Nanobody substitutions against a Gnk2-homologous domain-containing protein

The target was a Gnk2-homologous domain-containing protein from Solanaceae.

Target sequence: MDPILRMEVLTTFLIIGMFWFSSFVRSEPNTKVVNYICNGNVYDKSGPFALSLAYVVEALQNVTPNQGYDYYITSPYPNDALAYGHATCNSIIEFSDCGLCLSSAKSFLLSTCDGSIGGQVEFVDCSMRYEQYSFS

Starting nanobody, numbered sequentially along the chain: QVQLVESGGGLVQPRGSLRLSCAASGFTVDEGSMSWYRQAPGKEREMVSTINAHNGNANYSDSVKGRFTISRDNAKNTVYLHMNSLKPEDTAVYYCNAYREGSNPWGQGTQVTVSS

Modelled complex:
């Protein structure tokens, strides 16, 4: 058996094994919906707000765990269609569960409030909100 | 001019019922997602119930789920909150709000008091 081929096979099994092991030891955030509301008005999905919203909800998901579980963001551009976002995580959950919870909140808002110019969701373990205007 | 006017509040005994009304003018109640909020003395305003504009689905805070029902009457341009099995902790000023483009109007509020 070729040593290079043997190394590739062993590397593949290790990667697969690591994936299965991670699945078995992962905790899960509580994403039971406590409350949500979608704005009744819609934005043009081919327009500039769609870009701003995508930026904001991605950043809320990825940055909030490293920003004290409470993070506000404004999209950087385009200036005529800014999006404003806020996310929180329950202080008692692990860093990785905060990210998973906010991933679910992002998916929930984009599907349930599909095309809405604003929306907010509260799960047991995290919350996410976006608007076309600054808020606190 | 966009306006919301709440009515139907009052004093009620525990386990009693009330119906609150939110009459809209300057827009139609199906143009926005309509909500009821409440504020008890010394507390922040909290969501009670919402009816979403595009699908008509309602959601409720856990504290009122199973006891309160939100409904919308497009012909009367009015949103209702049907409150049953009232408790002293439901005592608050109840506000109607619209979530729409152009403005997010609030009503003046209507007082609900549940005697202990």
């Amino acid at each position: 058996m070729d040593p290079i081929l043997r190394m590739e096979v062993l590397t593949t099994f290790l990667i697969i094994g690591m994936f299965w092991f991670s699945s078995f030891v992962r905790s899960e955030p509580n994403t039971k919906v406590v409350n949500y509301i979608c704005n009744g008005n819609v934005y043009d999905k081919s327009g500039p707000f769609a870009l701003s919203l995508a930026y904001v909800v991605e950043a809320l998901q990825n940055v909030t765990p490293n920003q004290g579980y409470d993070y506000y963001i404004t999209s950087p551009y385009p200036n005529d269609a800014l999006a404003y976002g806020h996310a929180t995580c329950n202080s008692i959950i692990e860093f990785s569960d905060c990210g998973l919870c906010l991933s679910s909140a992002k998916s929930f808002l984009l599907s349930t409030c599909d095309g809405s110019i604003g929306g907010q969701v509260e799960f047991v373990d995290c919350s996410m909100r976006y608007e076309q205007y600054s808020f606190s | 001019q966009v306006q919301l006017v709440e009515s139907g509040g009052g004093l009620v005994q525990p386990r009693g019922s009330l119906r609150l009304s939110c009459a809209a003018s300057g827009f139609t109640v199906d143009e926005g997602s309509m909500s009821w909020y409440r504020q008890a003395p010394g507390k922040e305003r909290e969501m009670v119930s919402t009816i979403n504009a595009h699908n008509g689905n309602a959601n409720y805070s856990d504290s009122v789920k199973g006891r309160f029902t939100i409904s919308r009457d497009n012909a009367k341009n009015t949103v209702y909150l049907h409150m049953n099995s009232l408790k002293p902790e439901d005592t608050a000023v109840y506000y109607c709000n619209a979530y729409r483009e152009g403005s997010n109007p609030w009503g003046q509020g209507t007082q609900v008091t549940v005697s202990s």

All structures and binding outcomes were predicted by computation, and none was measured experimentally.

The first variant, E101G in CDR3, was superior to the starting design by the score. Glu101 had rested against target Asn41 and Ile117, with a hydrogen bond from its backbone to Asn41. Gly101 only grazed this region, and the backbone of binder Arg100 took over the bond to target Asn41. Removing the side chain may have let the loop settle more comfortably. This variant became the baseline.

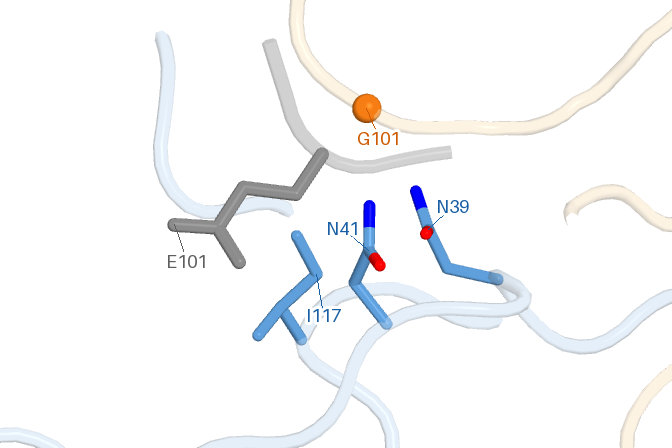
E101G is shown near target Asn39, Asn41 and Ile117, with the old side chain in gray, the new residue in orange and the target residues in blue. These views use one predicted model apiece and draw its polar contacts as dashes; the text counts only contacts that most of the models share.

The CDR2 substitution N52Y was far inferior by the score and was discarded. Asn52 had lain against target Tyr36 and hydrogen-bonded to the backbone of target Cys38, whereas the variant could not be placed reliably. An aromatic ring was probably too bulky for a site where an amide approached the strand backbone.

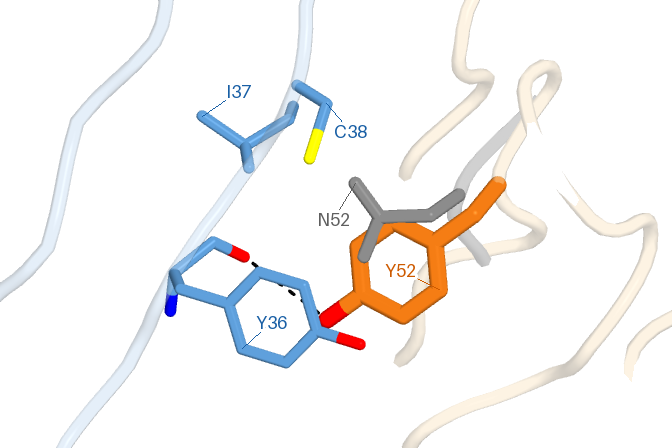
N52Y is shown with target Tyr36, Ile37 and Cys38.

Combining N59P in CDR2 with Y99N, R100S and G101F in CDR3 gave a far inferior variant, and the baseline stood. No dependable binding mode emerged. Of the replaced residues, Tyr99 had the broadest role, contacting target Ile37, Cys38, Asn39 and Gly118 and hydrogen-bonding to Glu131 and the Gly119 backbone. Its loss was a plausible cause, although the four effects could not be separated.

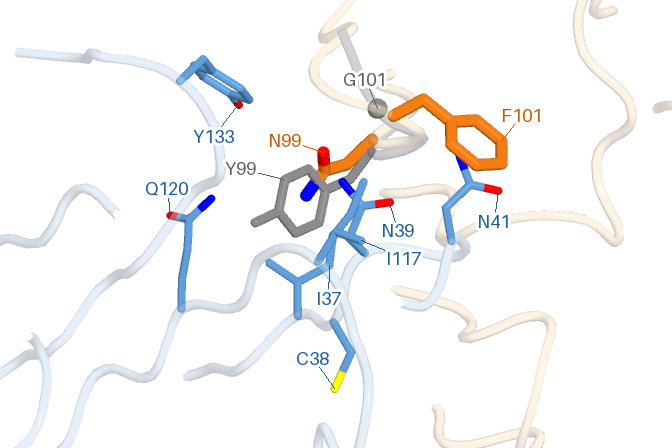
Y99N and G101F are overlaid on the baseline pose near target Ile37, Asn39, Asn41 and Tyr133.

S33R in CDR1 was also far inferior to the baseline. Ser33 had fitted against target Ile37 while hydrogen-bonding to the Cys38 backbone, and with arginine the position of the nanobody became uncertain. A site so close to the target strand probably lacked room for a long, charged side chain. Serine was retained.

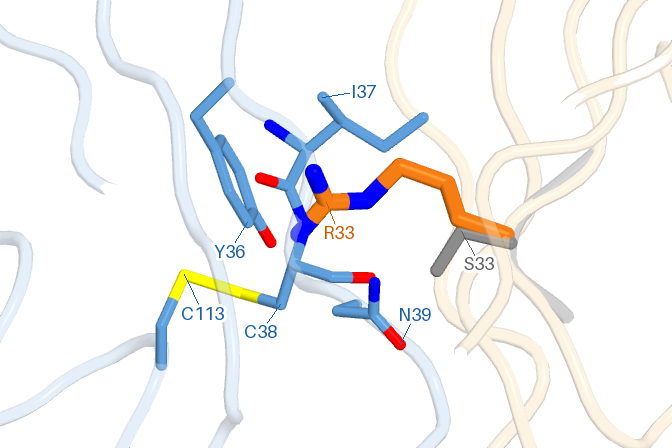
S33R is overlaid on the baseline pose beside target Tyr36, Ile37 and Cys38.

By the score, Y99F fell far below the baseline and was rejected. Phenylalanine preserved the aromatic ring and removed only the hydroxyl, yet no reliable complex was predicted. This suggested that the hydrogen bonds from Tyr99 to target Glu131 and the Gly119 backbone were central, and that ring packing alone was insufficient.

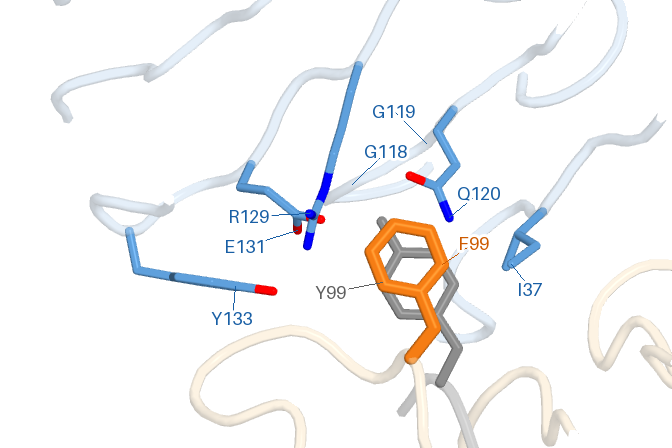
Y99F is shown among target Ile37, Gly118, Gly119 and Glu131.

The S33Y variant proved far inferior and was not kept. The close fit of serine against target Ile37 and Cys38 gave way to an unresolved binding mode. Tyrosine also offered a hydroxyl, but at the end of a large ring, so its size was the likely obstacle, as with arginine.

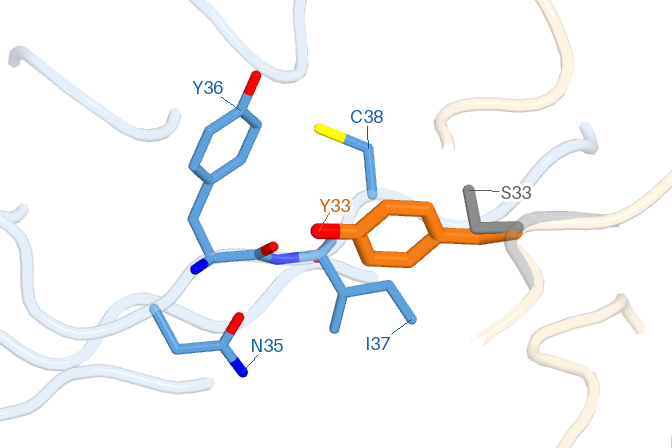
S33Y is overlaid on the baseline pose along target Asn35 to Cys38.

N52Q was superior by the score and was carried forward. Gln52 kept the contact with target Tyr36 and the hydrogen bond to the Cys38 backbone, and it also bonded to the Tyr36 backbone. Unlike tyrosine, glutamine preserved an amide able to both donate and accept hydrogen bonds, and its extra methylene may have brought that group to the strand at a more favorable angle.

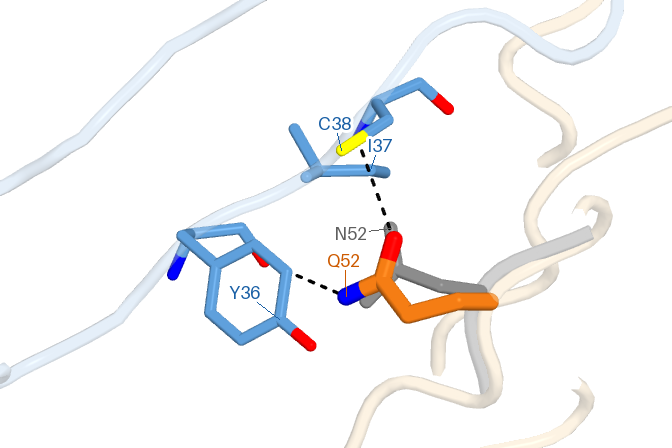
N52Q is shown beside target Tyr36, Ile37 and Cys38.

A variant carrying T50F, N59F, Y99R and G101N was far inferior to the new baseline and was dropped. Thr50 had contacted target Ile37, Asn59 had hydrogen-bonded to target Asn35, and the Gly101 backbone had bonded to target Asn39. The variant had no trustworthy placement. Crowding from two new rings in CDR2 and removal of the Tyr99 network could each have contributed.

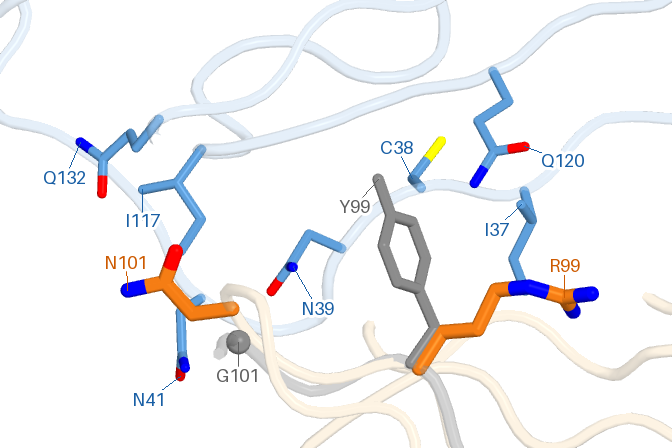
Y99R and G101N are overlaid on the baseline pose near target Ile37, Asn39 and Asn41.

Q52N together with Y99N was likewise far inferior, leaving the baseline unchanged. The prediction did not settle on a binding mode. Because Asn52 had supported a defined complex in earlier designs, the likelier cause was Asn99, which lacked the ring of tyrosine and probably its reach toward target Gly119 and Glu131.

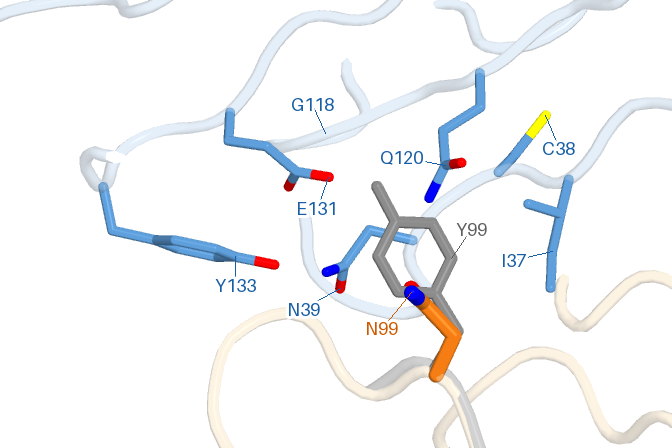
Y99N is overlaid on the baseline pose near target Ile37, Gly118 and Glu131.

Pairing G32Y in CDR1 with H54K in CDR2 produced a variant superior by the score, which became the baseline. Gly32 had made no steady contact, while Tyr32 brushed target Asn39 and Asn41. His54 had touched target Cys38 and bonded to the Thr112 backbone, whereas Lys54 bonded to the backbone of target Gly40. Backbone hydrogen bonds from binder Tyr99 to target Gly40 and from binder Gly101 to target Asn39 were lost. This mixed exchange did not clearly explain the gain, and neither substitution was tested alone.

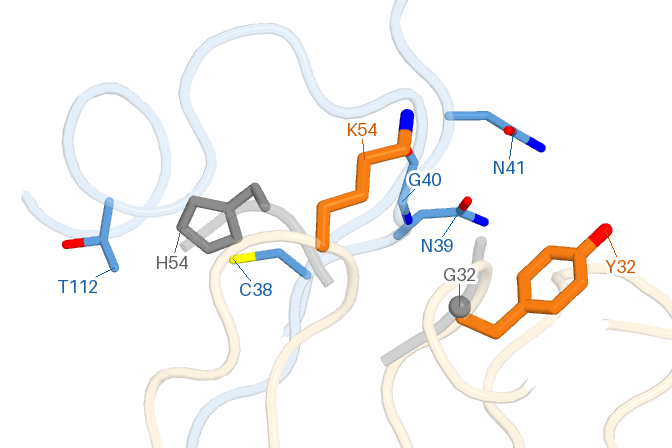
H54K and G32Y are shown with target Cys38, Asn39, Gly40, Asn41 and Thr112.

The combination of S33V, N57S, N59H and G102L was far inferior and was set aside. In the baseline, Ser33, Asn59 and the Gly102 backbone had hydrogen-bonded to target Cys38, Asn35 and Tyr133, respectively, while Asn57 only skimmed target Tyr36. The variant could not be positioned with confidence. Valine had no hydroxyl to replace that of Ser33, which offered one explanation, but the other substitutions could also have mattered.

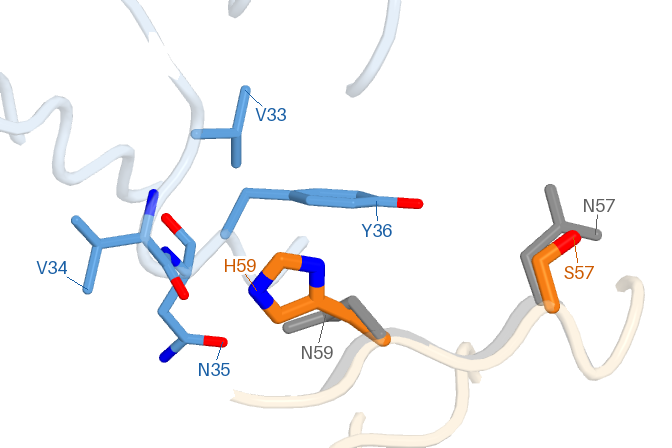
N59H and N57S are overlaid on the baseline pose along target Val33 to Tyr36.

With D30S, N57D, R100I and G102E, the nanobody was superior by the score, and all four substitutions were adopted. Position 30 still made no steady contact, and position 57 remained marginal beside target Tyr36. In CDR3, Ile100 formed a backbone hydrogen bond to target Asn39, which arginine had only grazed. Glu102 lay against target Tyr133, and the backbone bond to that tyrosine passed from binder position 102 to Gly101. A better-seated CDR3 was a reasonable inference, although no single substitution could be credited.

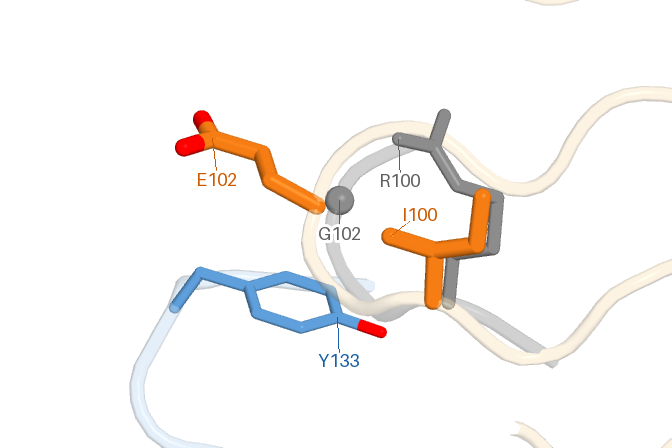
R100I and G102E are shown with target Tyr133.

Y32D, T50P, Y99I and G101T together were far inferior to this baseline and were not retained. Pro50 contacted target Asn35 as well as Ile37, and binder Met47 gained a backbone bond to target Asn35. However, Ile99 touched only target Ile37 and Asn39, without the hydrogen bonds to Gly119 and Glu131. Thr101 lost the backbone bond to target Tyr133, and Asp32 lost a faint contact with target Asn41. The polar losses in CDR3 appeared to outweigh the gains elsewhere.

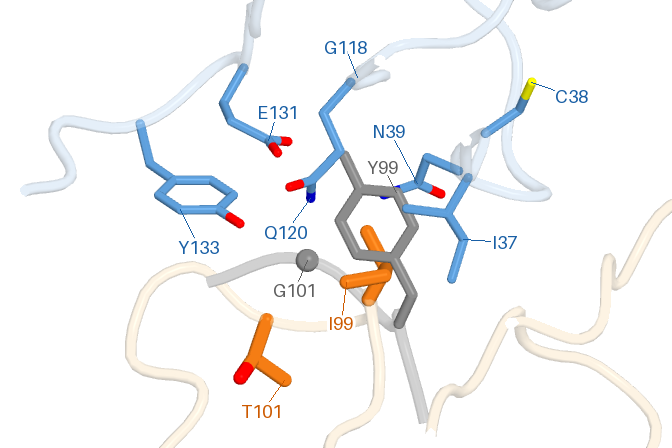
Y99I and G101T are shown near target Ile37, Asn39, Glu131 and Tyr133.

On its own, Y99T was inferior by the score, so tyrosine stayed. Thr99 made only a glancing contact with target Gly40, the nanobody shifted, and binder Ser33 and Thr50 both lost their packing against target Ile37. A hydroxyl on a short side chain apparently could not stand in for tyrosine, which seemed to hold the other loops in position as well.

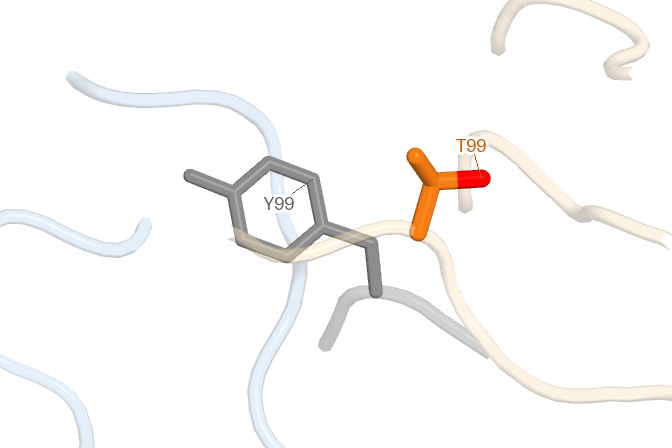
Y99T is shown with the baseline nanobody overlaid on the pose of the variant.

The reversion Q52N was inferior to the baseline, and glutamine was kept. In this background, Asn52 made the same contacts as Gln52, including the bonds to the backbones of target Tyr36 and Cys38. Binder Asp57 gained a hydrogen bond and packing with target Tyr36, while binder Asn59 gained contact with that ring but lost its bond to target Asn35. The contacts did not clearly account for the result, but they suggested that the advantage of glutamine lay in the geometry of CDR2 more than in an additional bond.

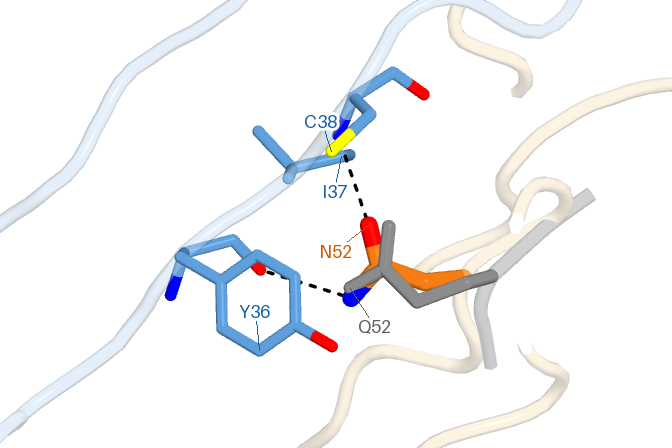
Q52N is shown beside target Tyr36, Ile37 and Cys38.

A variant with E31L, K54R, Y99R and G101V was far inferior by the score and was discarded. Glu31 had been peripheral near target Gly40, Lys54 had by then bonded to the backbone of target Asp114, and Gly101 had bonded to target Tyr133. No credible arrangement was found for the variant. Loss of Tyr99 was again a likely contributor, and a branched residue at position 101 may have restricted the loop.

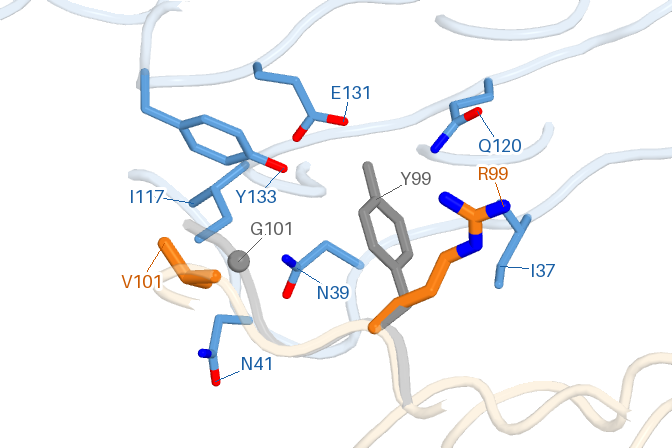
Y99R and G101V are overlaid on the baseline pose near target Ile37, Asn39, Glu131 and Tyr133.

Introducing S33D, A53S, N59S and Y99R gave a far inferior variant, and the baseline again stood. The nanobody adopted a different orientation, in which Ser53 hydrogen-bonded to target Asn41, whereas alanine had only brushed Gly40. Asp33 no longer engaged target Ile37 or Cys38, Ser59 lost the bond to target Asn35, and Arg99 merely skirted target Cys38 and Gly40. The new bond apparently could not compensate for these losses along the strand.

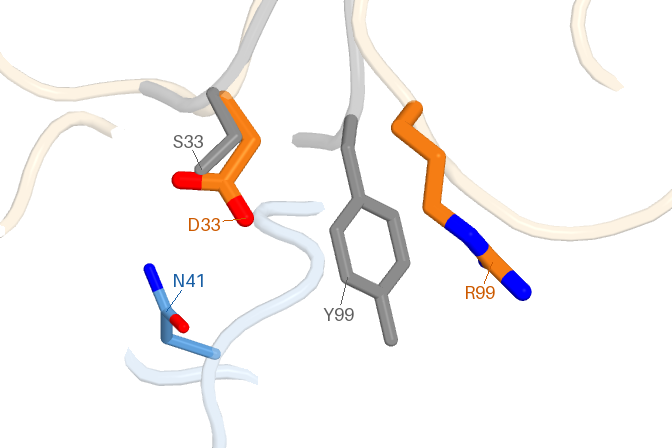
Y99R and S33D are shown near target Asn41, with the baseline nanobody overlaid on the pose of the variant.

S33Y, tested again in the current background, remained far inferior by the score and was rejected. Ser33 had still contacted target Ile37 and the Cys38 backbone, and tyrosine once more left the placement uncertain. The intervening substitutions had seemingly created no room for a ring.

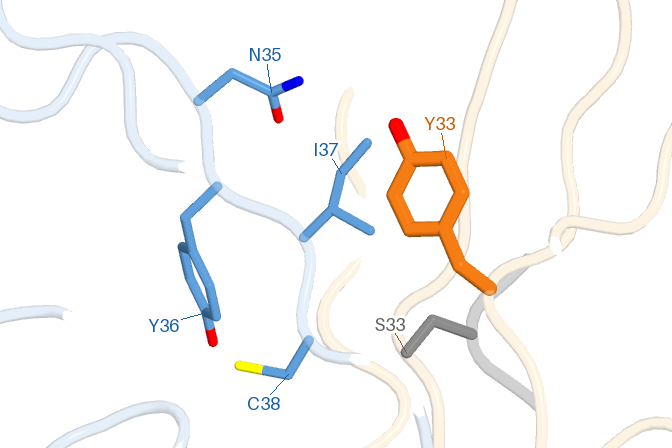
S33Y is shown along target Asn35, Tyr36, Ile37 and Cys38.

The best design overall carried D30S, G32Y, N52Q, H54K, N57D, R100I, E101G and G102E. It was far superior to the starting nanobody by the score, and its interface was predicted with confidence.

Final sequence: QVQLVESGGGLVQPRGSLRLSCAASGFTVSEYSMSWYRQAPGKEREMVSTIQAKNGDANYSDSVKGRFTISRDNAKNTVYLHMNSLKPEDTAVYYCNAYIGESNPWGQGTQVTVSS

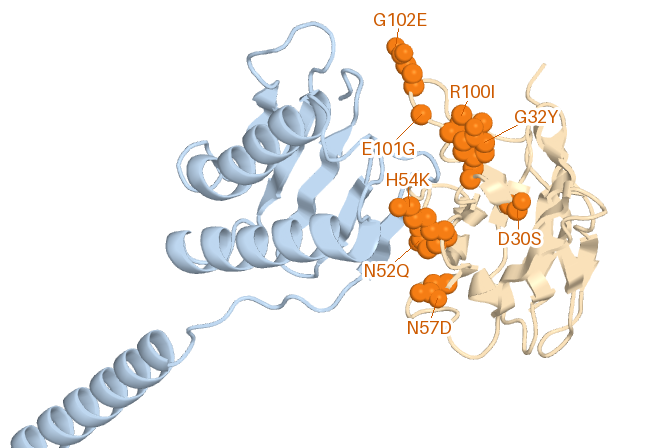
The whole final complex is shown with the target in pale blue, the nanobody in pale orange and the side chains that differ from the start as orange spheres.

Overall, the predictions favored a binder that packed along the target strand from Asn35 to Cys38 and hydrogen-bonded to its backbone. The clearest preferences were for tyrosine at binder position 99, combining a ring against target Ile37 with bonds to Gly119 and Glu131, for a small serine at position 33, and for an amide at position 52, preferably glutamine. Binder Thr50 contacted target Ile37, binder Met47 and Asn59 engaged target Asn35, and framework Asp62 formed a salt bridge with target Lys32, although none of these was varied alone.

At the target loops, the predictions favored glycine over glutamate at binder position 101. Its backbone joined binder Glu102 and Asn104 around target Tyr133, while the backbone of binder Ile100 bonded to target Asn39 and binder Lys54 reached the backbone of target Asp114. Support for Lys54, Ile100 and Glu102 came only from combined substitutions. The predictions disfavored bulky side chains at positions 33 and 52, and every variant that replaced Tyr99, even with phenylalanine.